# Substitutions in a minibinder against a Salipaludibacillus HPr family phosphocarrier protein

Target sequence: MKLSKDIQLNEPFNMSKVLKLVQLCSTFSSDIYIHKNMTAYNSKCVLGTANIIISMKENDHFFISADGSDAKEALDQVGAFFEKTGAESPVKV

Starting minibinder: SEEEEEAALSEGDRALARMSRILMRPAERIERSGDPREMRAKRRVFKYLRRQVRKSKSPLVKRVFRRLKRKVRKYPGLGTAELMEDDN

Predicted structure:
Amino acid sequence: MKLSKDIQLNEPFNMSKVLKLVQLCSTFSSDIYIHKNMTAYNSKCVLGTANIIISMKENDHFFISADGSDAKEALDQVGAFFEKTGAESPVKV
Amino acid sequence: SEEEEEAALSEGDRALARMSRILMRPAERIERSGDPREMRAKRRVFKYLRRQVRKSKSPLVKRVFRRLKRKVRKYPGLGTAELMEDDN
């Protein structure tokens, strides 16, 4: 099942948050991609994710896609991570 | 030890050290890729990392990044990405 969700970036990510995003995305079995400017970036790849995220500015728009059995939960949690409450881990570590 | 020193770092500084180690890995299927967009992406991330490391006061972070710089200079594939920018 493939789902997508539109995201607006509330504030720029630092490198720590980029790494936490990749870790979160890696906990899902779904294939998760970040889409911006007609290009898709594998969210489980640190270099690709870092590249696109460090180029984003406050209030940038993009969307994420998830394809797999846990796609709905993946989009919910990853979407919440991009919103202002993103300091929270999806699973307590 | 370096492990103990890293554990004492702030979350931000630990991330800088970890990213430096990730970029040092030769793996990255750089072989035969040849994709200029991928090389530009790697260079962009390196420049960003360098800027953040300059702001860090951590000797460990600077030391790990220095190892990355030596690797970039020694393996032209990584270093030449900076020279292959279309804007030259």

All structures and outcomes here are computed predictions, untested by experiment.

## 1. R44N

R44, on the binder's helix 3, hydrogen-bonded to target N51. The R44N mutant's affinity was estimated to be higher than the starting design's, so it became the working design. Asparagine kept the same hydrogen bond, leaving the gain unexplained by contacts.

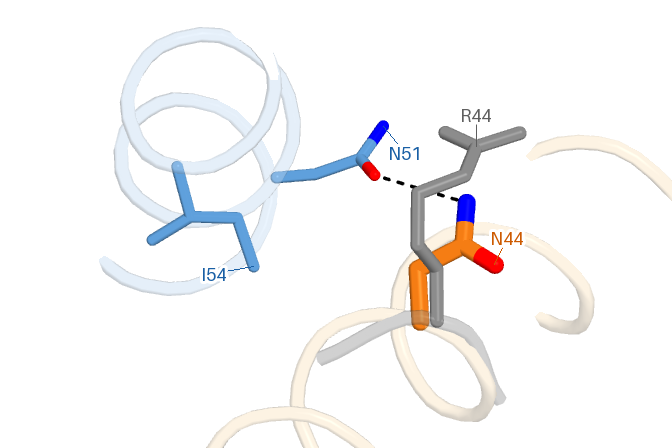
R44N near target N51 and I54, with the old side chain gray, the new one orange and target residues blue. In every panel, a dashed line is a polar contact in that particular model; the text follows the consensus of the predictions, so the two can differ.

## 2. V45W

Next along helix 3, V45 packed against target L47, A50 and N51. V45W behaved in the model as a severely compromised binder and was dropped. It could not be placed reliably on the target, probably because an indole overfills a space suited to valine.

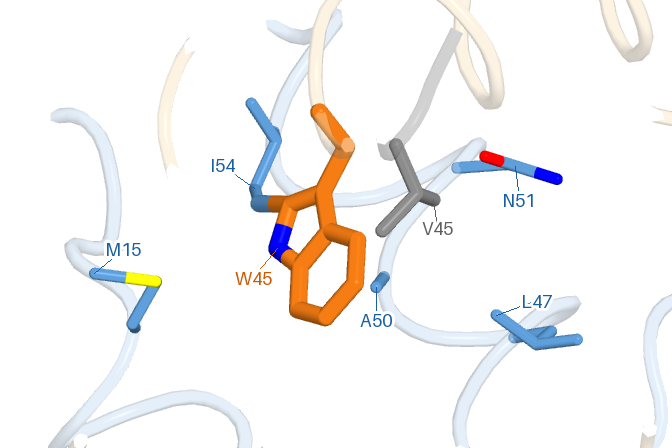
V45W with target M15, L47, A50, N51 and I54.

## 3. G12E

G12, on binder helix 2, made no lasting target contact. Here G12E raised predicted binding and was carried forward. The glutamate hydrogen-bonded to target N14 and the backbone of M15 and S16, while packing against N14 and M15. Binder L16 also met target M15, although binder I22 left target V46. A carboxylate suits the exposed amides at the start of a helix, so E12 likely capped this target helix.

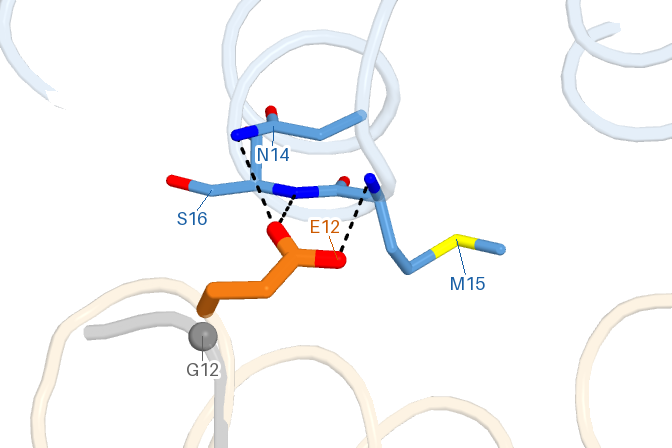
G12E with target N14, M15 and S16.

## 4. E85A

E85, on binder helix 5, lay outside the interface. Estimated affinity for E85A was close to that of the working design, which stayed in place. Alanine made no stable contact either, though binder I22 regained target V46.

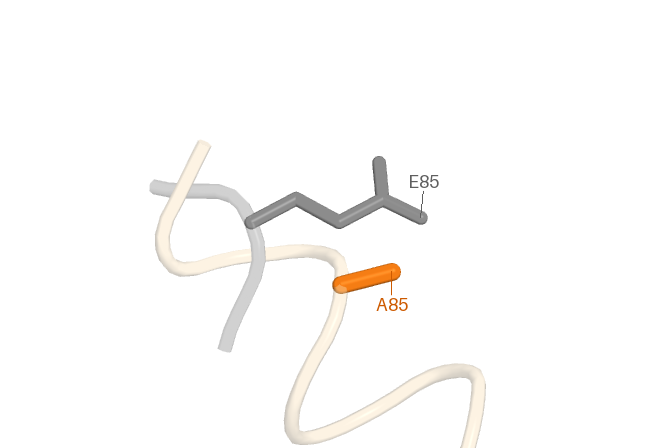
E85A, with no target residue close enough to draw.

## 5. K47L

Binder K47 sat on helix 3 without engaging the target. K47L was modelled as an equivalent binder and was not kept. Leucine also found no partner, so the added hydrophobicity presumably had nothing to act on.

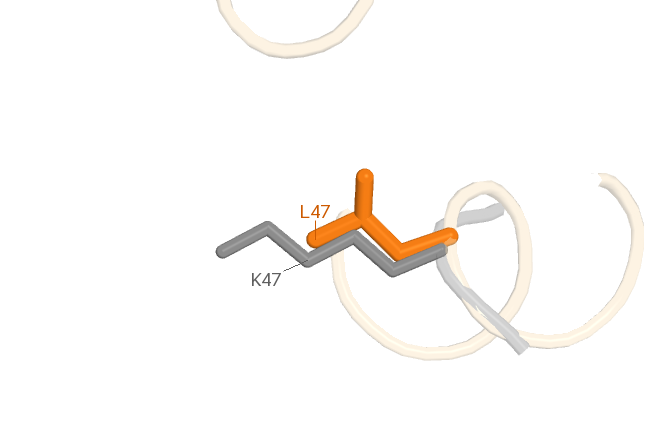
K47L, with no target residue near enough to show.

## 6. E12D+E38D

Binder E12 gripped target N14, M15 and S16, while E38 on helix 3 only grazed target L47. Together, E12D+E38D lowered predicted binding and were discarded. D12 kept only the hydrogen bond to N14, and D38 remained marginal. Binder L16 lost target M15, while I22 and I30 picked up target V46 and L47, respectively. Aspartate may be too short to reach the backbone, though neither substitution was tested alone.

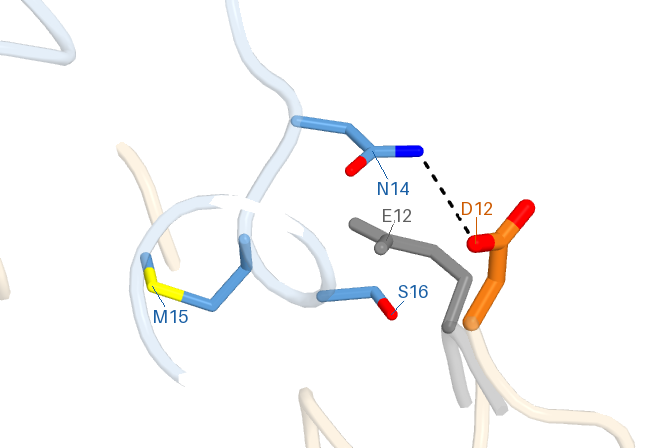
E12D with target N14, M15 and S16.

## 7. A15F

Binder A15, on helix 2, nestled against target M15 and S16. The A15F mutant's affinity was estimated to be far below the working design's, and it was rejected. The ring added target L19, and binder E11 and L23 gained target K17 and L47, respectively. However, binder E12 lost N14 and its bond to the M15 backbone. The extra bulk probably pushed that glutamate out of position.

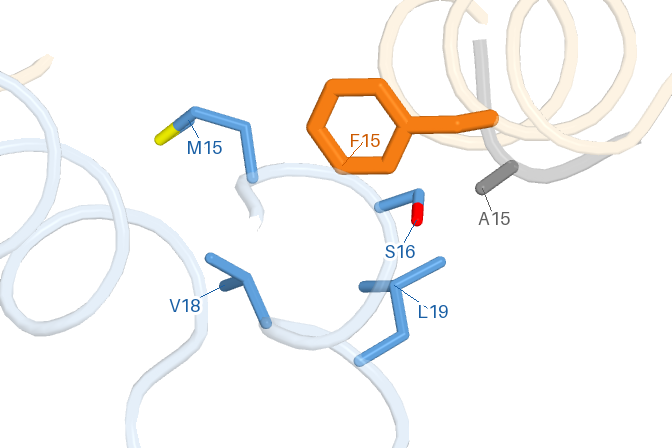
A15F with target M15, S16, V18 and L19.

## 8. Y48R

Y48, on binder helix 3, lay against target M15 and I54. Y48R behaved as a weaker binder in the prediction and was set aside. Arginine kept both neighbors and hydrogen-bonded to the I54 backbone, and binder I22 regained target V46. A flexible, charged chain likely covers this hydrophobic patch less well than a ring.

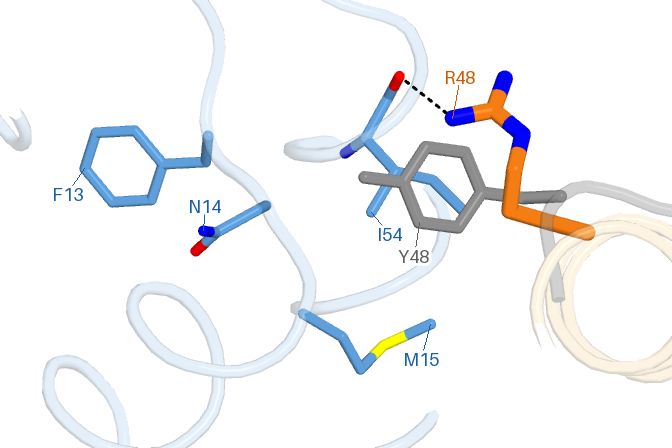
Y48R with target F13, N14, M15 and I54.

## 9. R18Q+K42F

Binder R18 on helix 2 touched target L19, and K42 on helix 3 touched target L47. R18Q+K42F raised predicted binding, and both entered the working design. Each new side chain kept its partner, and binder I22 returned to target V46. Phenylalanine is a natural match for leucine, but this mutant could not separate the two effects.

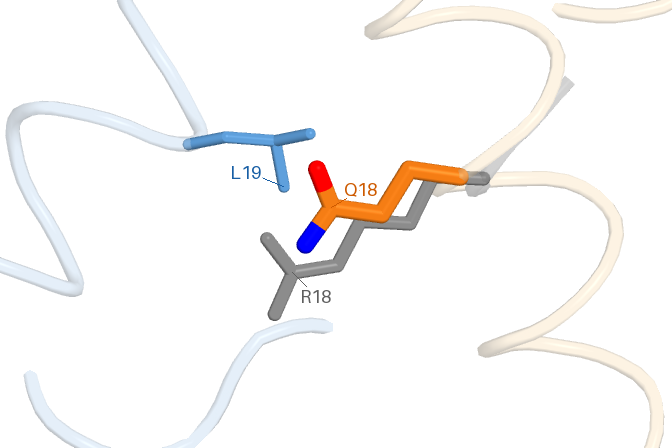
R18Q beside target L19.

## 10. K57R

K57, in a binder loop, had no persistent target partner. The affinity estimated for K57R was about that of the working design, and lysine stayed. Arginine preserved the charge and likewise remained outside the interface.

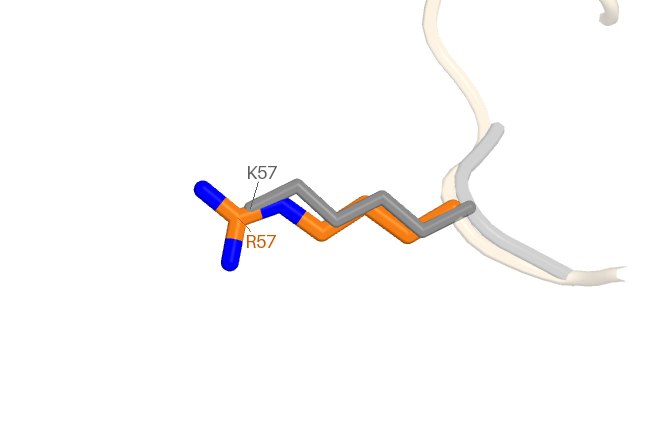
K57R, with no target residue within drawing range.

## 11. Y48V

Binder Y48 still rested on target M15 and I54. Y48V was modelled as a poorer binder and was not adopted. Valine touched both residues and binder M19 gained target L19, but binder E12 stopped packing against M15. Hydrophobicity alone seemed insufficient, perhaps because valine offers much less surface than a ring.

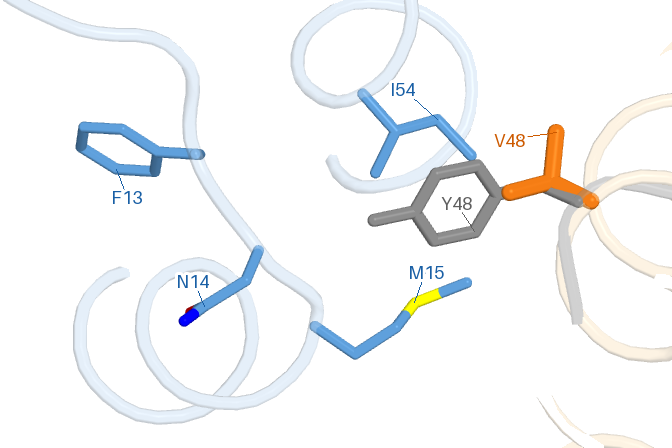
Y48V with target F13, N14, M15 and I54.

## 12. Y48F

Y48F removed just the hydroxyl from the binder ring lying on target M15 and I54. Predicted binding held steady, and tyrosine was retained. Phenylalanine kept both contacts, and binder M19 again reached target L19. Taken with the arginine and valine mutants, this suggested that the ring mattered and the hydroxyl was dispensable.

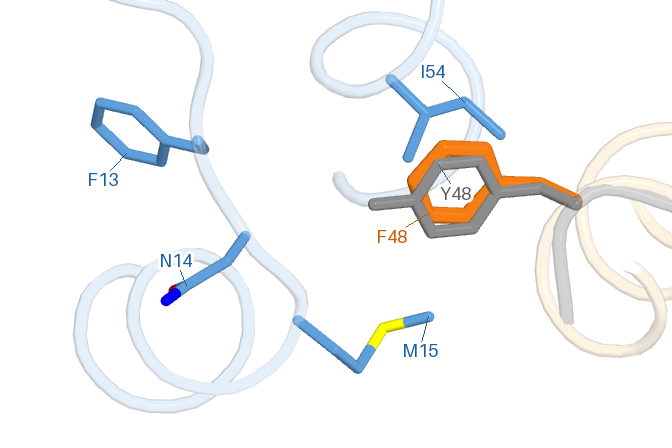
Y48F with target F13, N14, M15 and I54.

## 13. A15Q

A15Q placed a longer, polar chain where the binder's alanine met target M15 and S16. Its estimated affinity fell far below the working design's, so alanine stayed. Glutamine traded target M15 for L19, which binder M19 and I22 also touched. As with phenylalanine, binder E12 lost N14 and the M15 backbone bond, implicating size more than polarity.

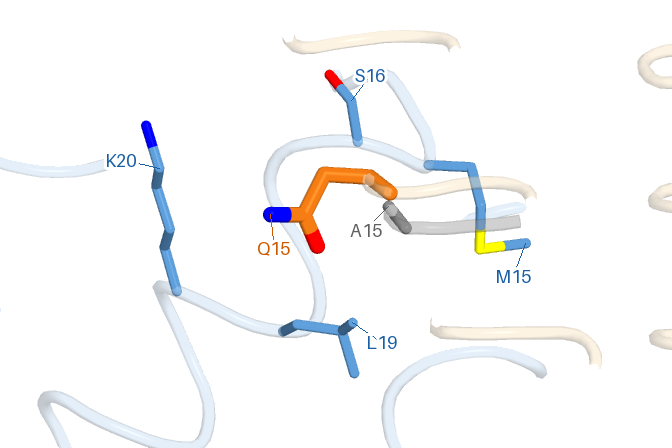
A15Q with target M15, S16, L19 and K20.

## 14. N44R

Binder N44 hydrogen-bonded to target N51, and N44R restored the original residue. The mutant behaved as an equivalent binder in the model, and asparagine was kept. Arginine made the same bond and added packing on target I54 and S55. Asparagine's earlier advantage was therefore not evident in this background.

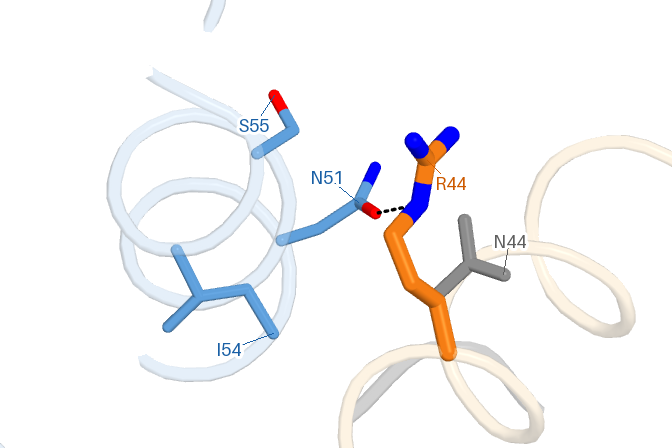
N44R with target N51, I54 and S55.

## 15. A15E+M19Y

Binder A15 touched target M15 and S16, while M19, a helical turn away, packed against target M15 and V46. A15E+M19Y sharply lowered predicted binding and was dropped. No dependable binding arrangement emerged. Crowding at binder position 15 would fit the earlier mutants, but the tyrosine's share could not be separated.

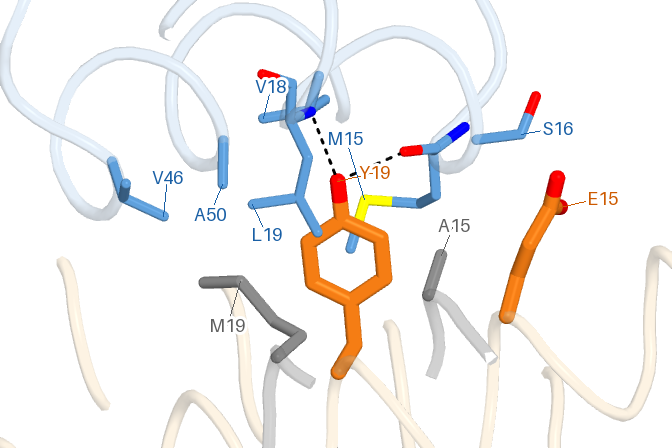
A15E+M19Y with target M15, S16, V18, L19, V46 and A50.

## 16. A15L

A15L put a branched hydrocarbon in place of the binder methyl facing target M15 and S16. Its affinity was estimated to be much lower than the working design's, and it was discarded. The model could not dock it with confidence. Even a helix-friendly, hydrophobic residue was apparently too large here.

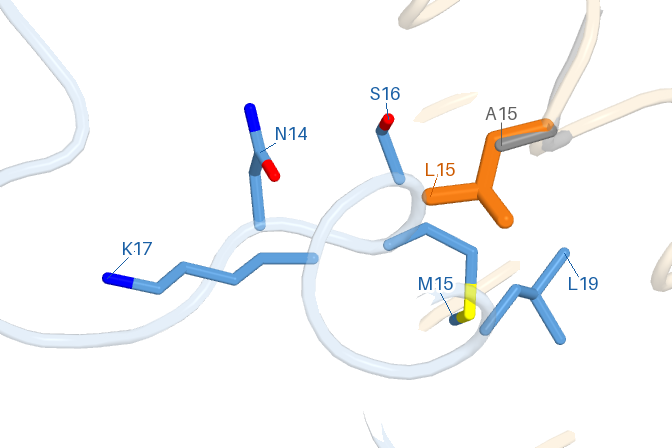
A15L laid onto the earlier design's pose, with target N14, M15, S16, K17 and L19.

## 17. Q18R+N44R

Binder Q18 touched target L19, and N44 hydrogen-bonded to target N51. Q18R+N44R behaved in the prediction much like the working design, which was left unchanged. Both arginines preserved those interactions. Since N44R alone had also been neutral, K42F was the likelier source of the gain from R18Q+K42F.

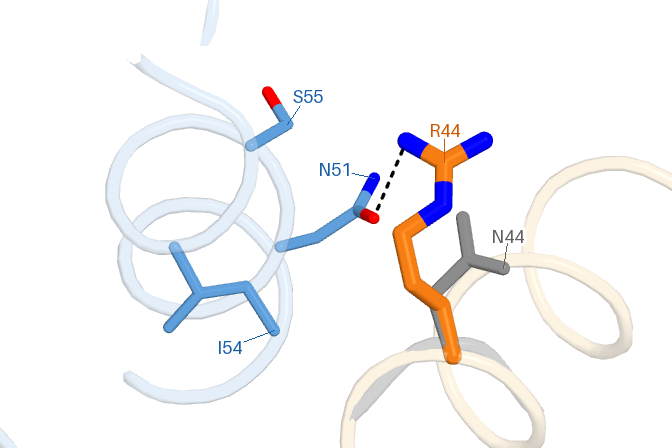
N44R in the double mutant, with target N51, I54 and S55.

## 18. E11Q

E11, on binder helix 2, formed a salt bridge with target K20. Here E11Q kept predicted binding steady and was not carried forward. Glutamine hydrogen-bonded to the same lysine, suggesting that a neutral polar partner sufficed.

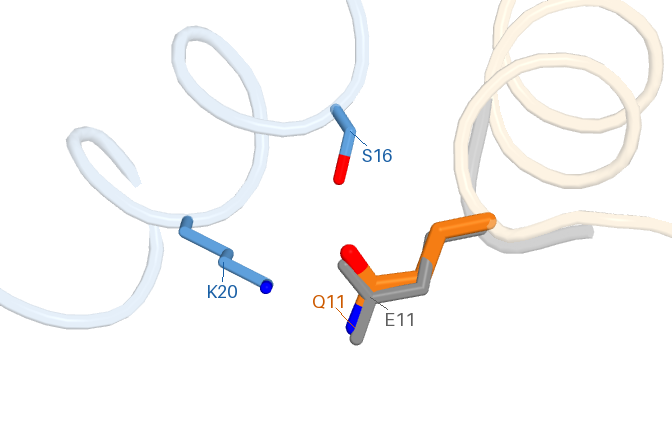
E11Q with target S16 and K20.

## The final design

The best design carried G12E+R18Q+K42F+R44N. It was predicted to bind far better than the starting design, with a confidently modelled interface.

Final sequence: SEEEEEAALSEEDRALAQMSRILMRPAERIERSGDPREMRAFRNVFKYLRRQVRKSKSPLVKRVFRRLKRKVRKYPGLGTAELMEDDN

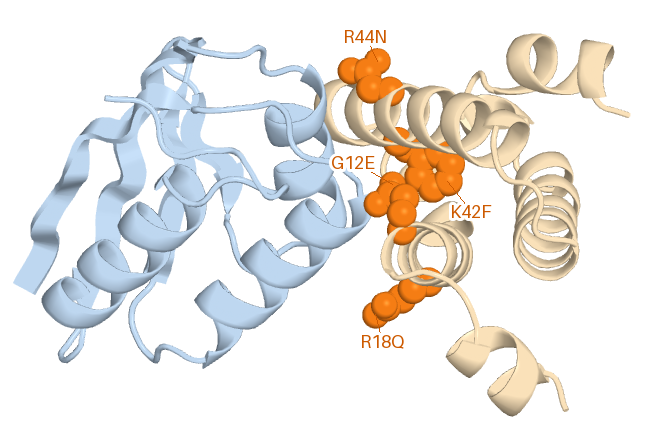
The final complex, with the target pale blue, the binder pale orange and side chains differing from the start as orange spheres.

## What this target wants

On binder helix 2, the predictions favor glutamate at 12, reaching target N14 and the backbone of M15 and S16, with a small alanine at 15. Glutamate or glutamine at 11 can meet target K20, and glutamine or arginine at 18 can lie against target L19. Binder L16, M19 and I22 supply hydrophobic packing on target M15 and V46, though none was varied alone.

On binder helix 3, they favor compact valine at 45 against target L47, A50 and N51, an aromatic ring at 48 over target M15 and I54, and probably phenylalanine at 42 on target L47, which binder A41 also touches. Asparagine or arginine at 44 can hydrogen-bond to target N51.

They argue against enlarging binder residue 15, placing tryptophan at 45, removing the ring at 48 and, less certainly, shortening E12. Substitutions at the noncontacting binder positions 47, 57 and 85 brought no predicted benefit.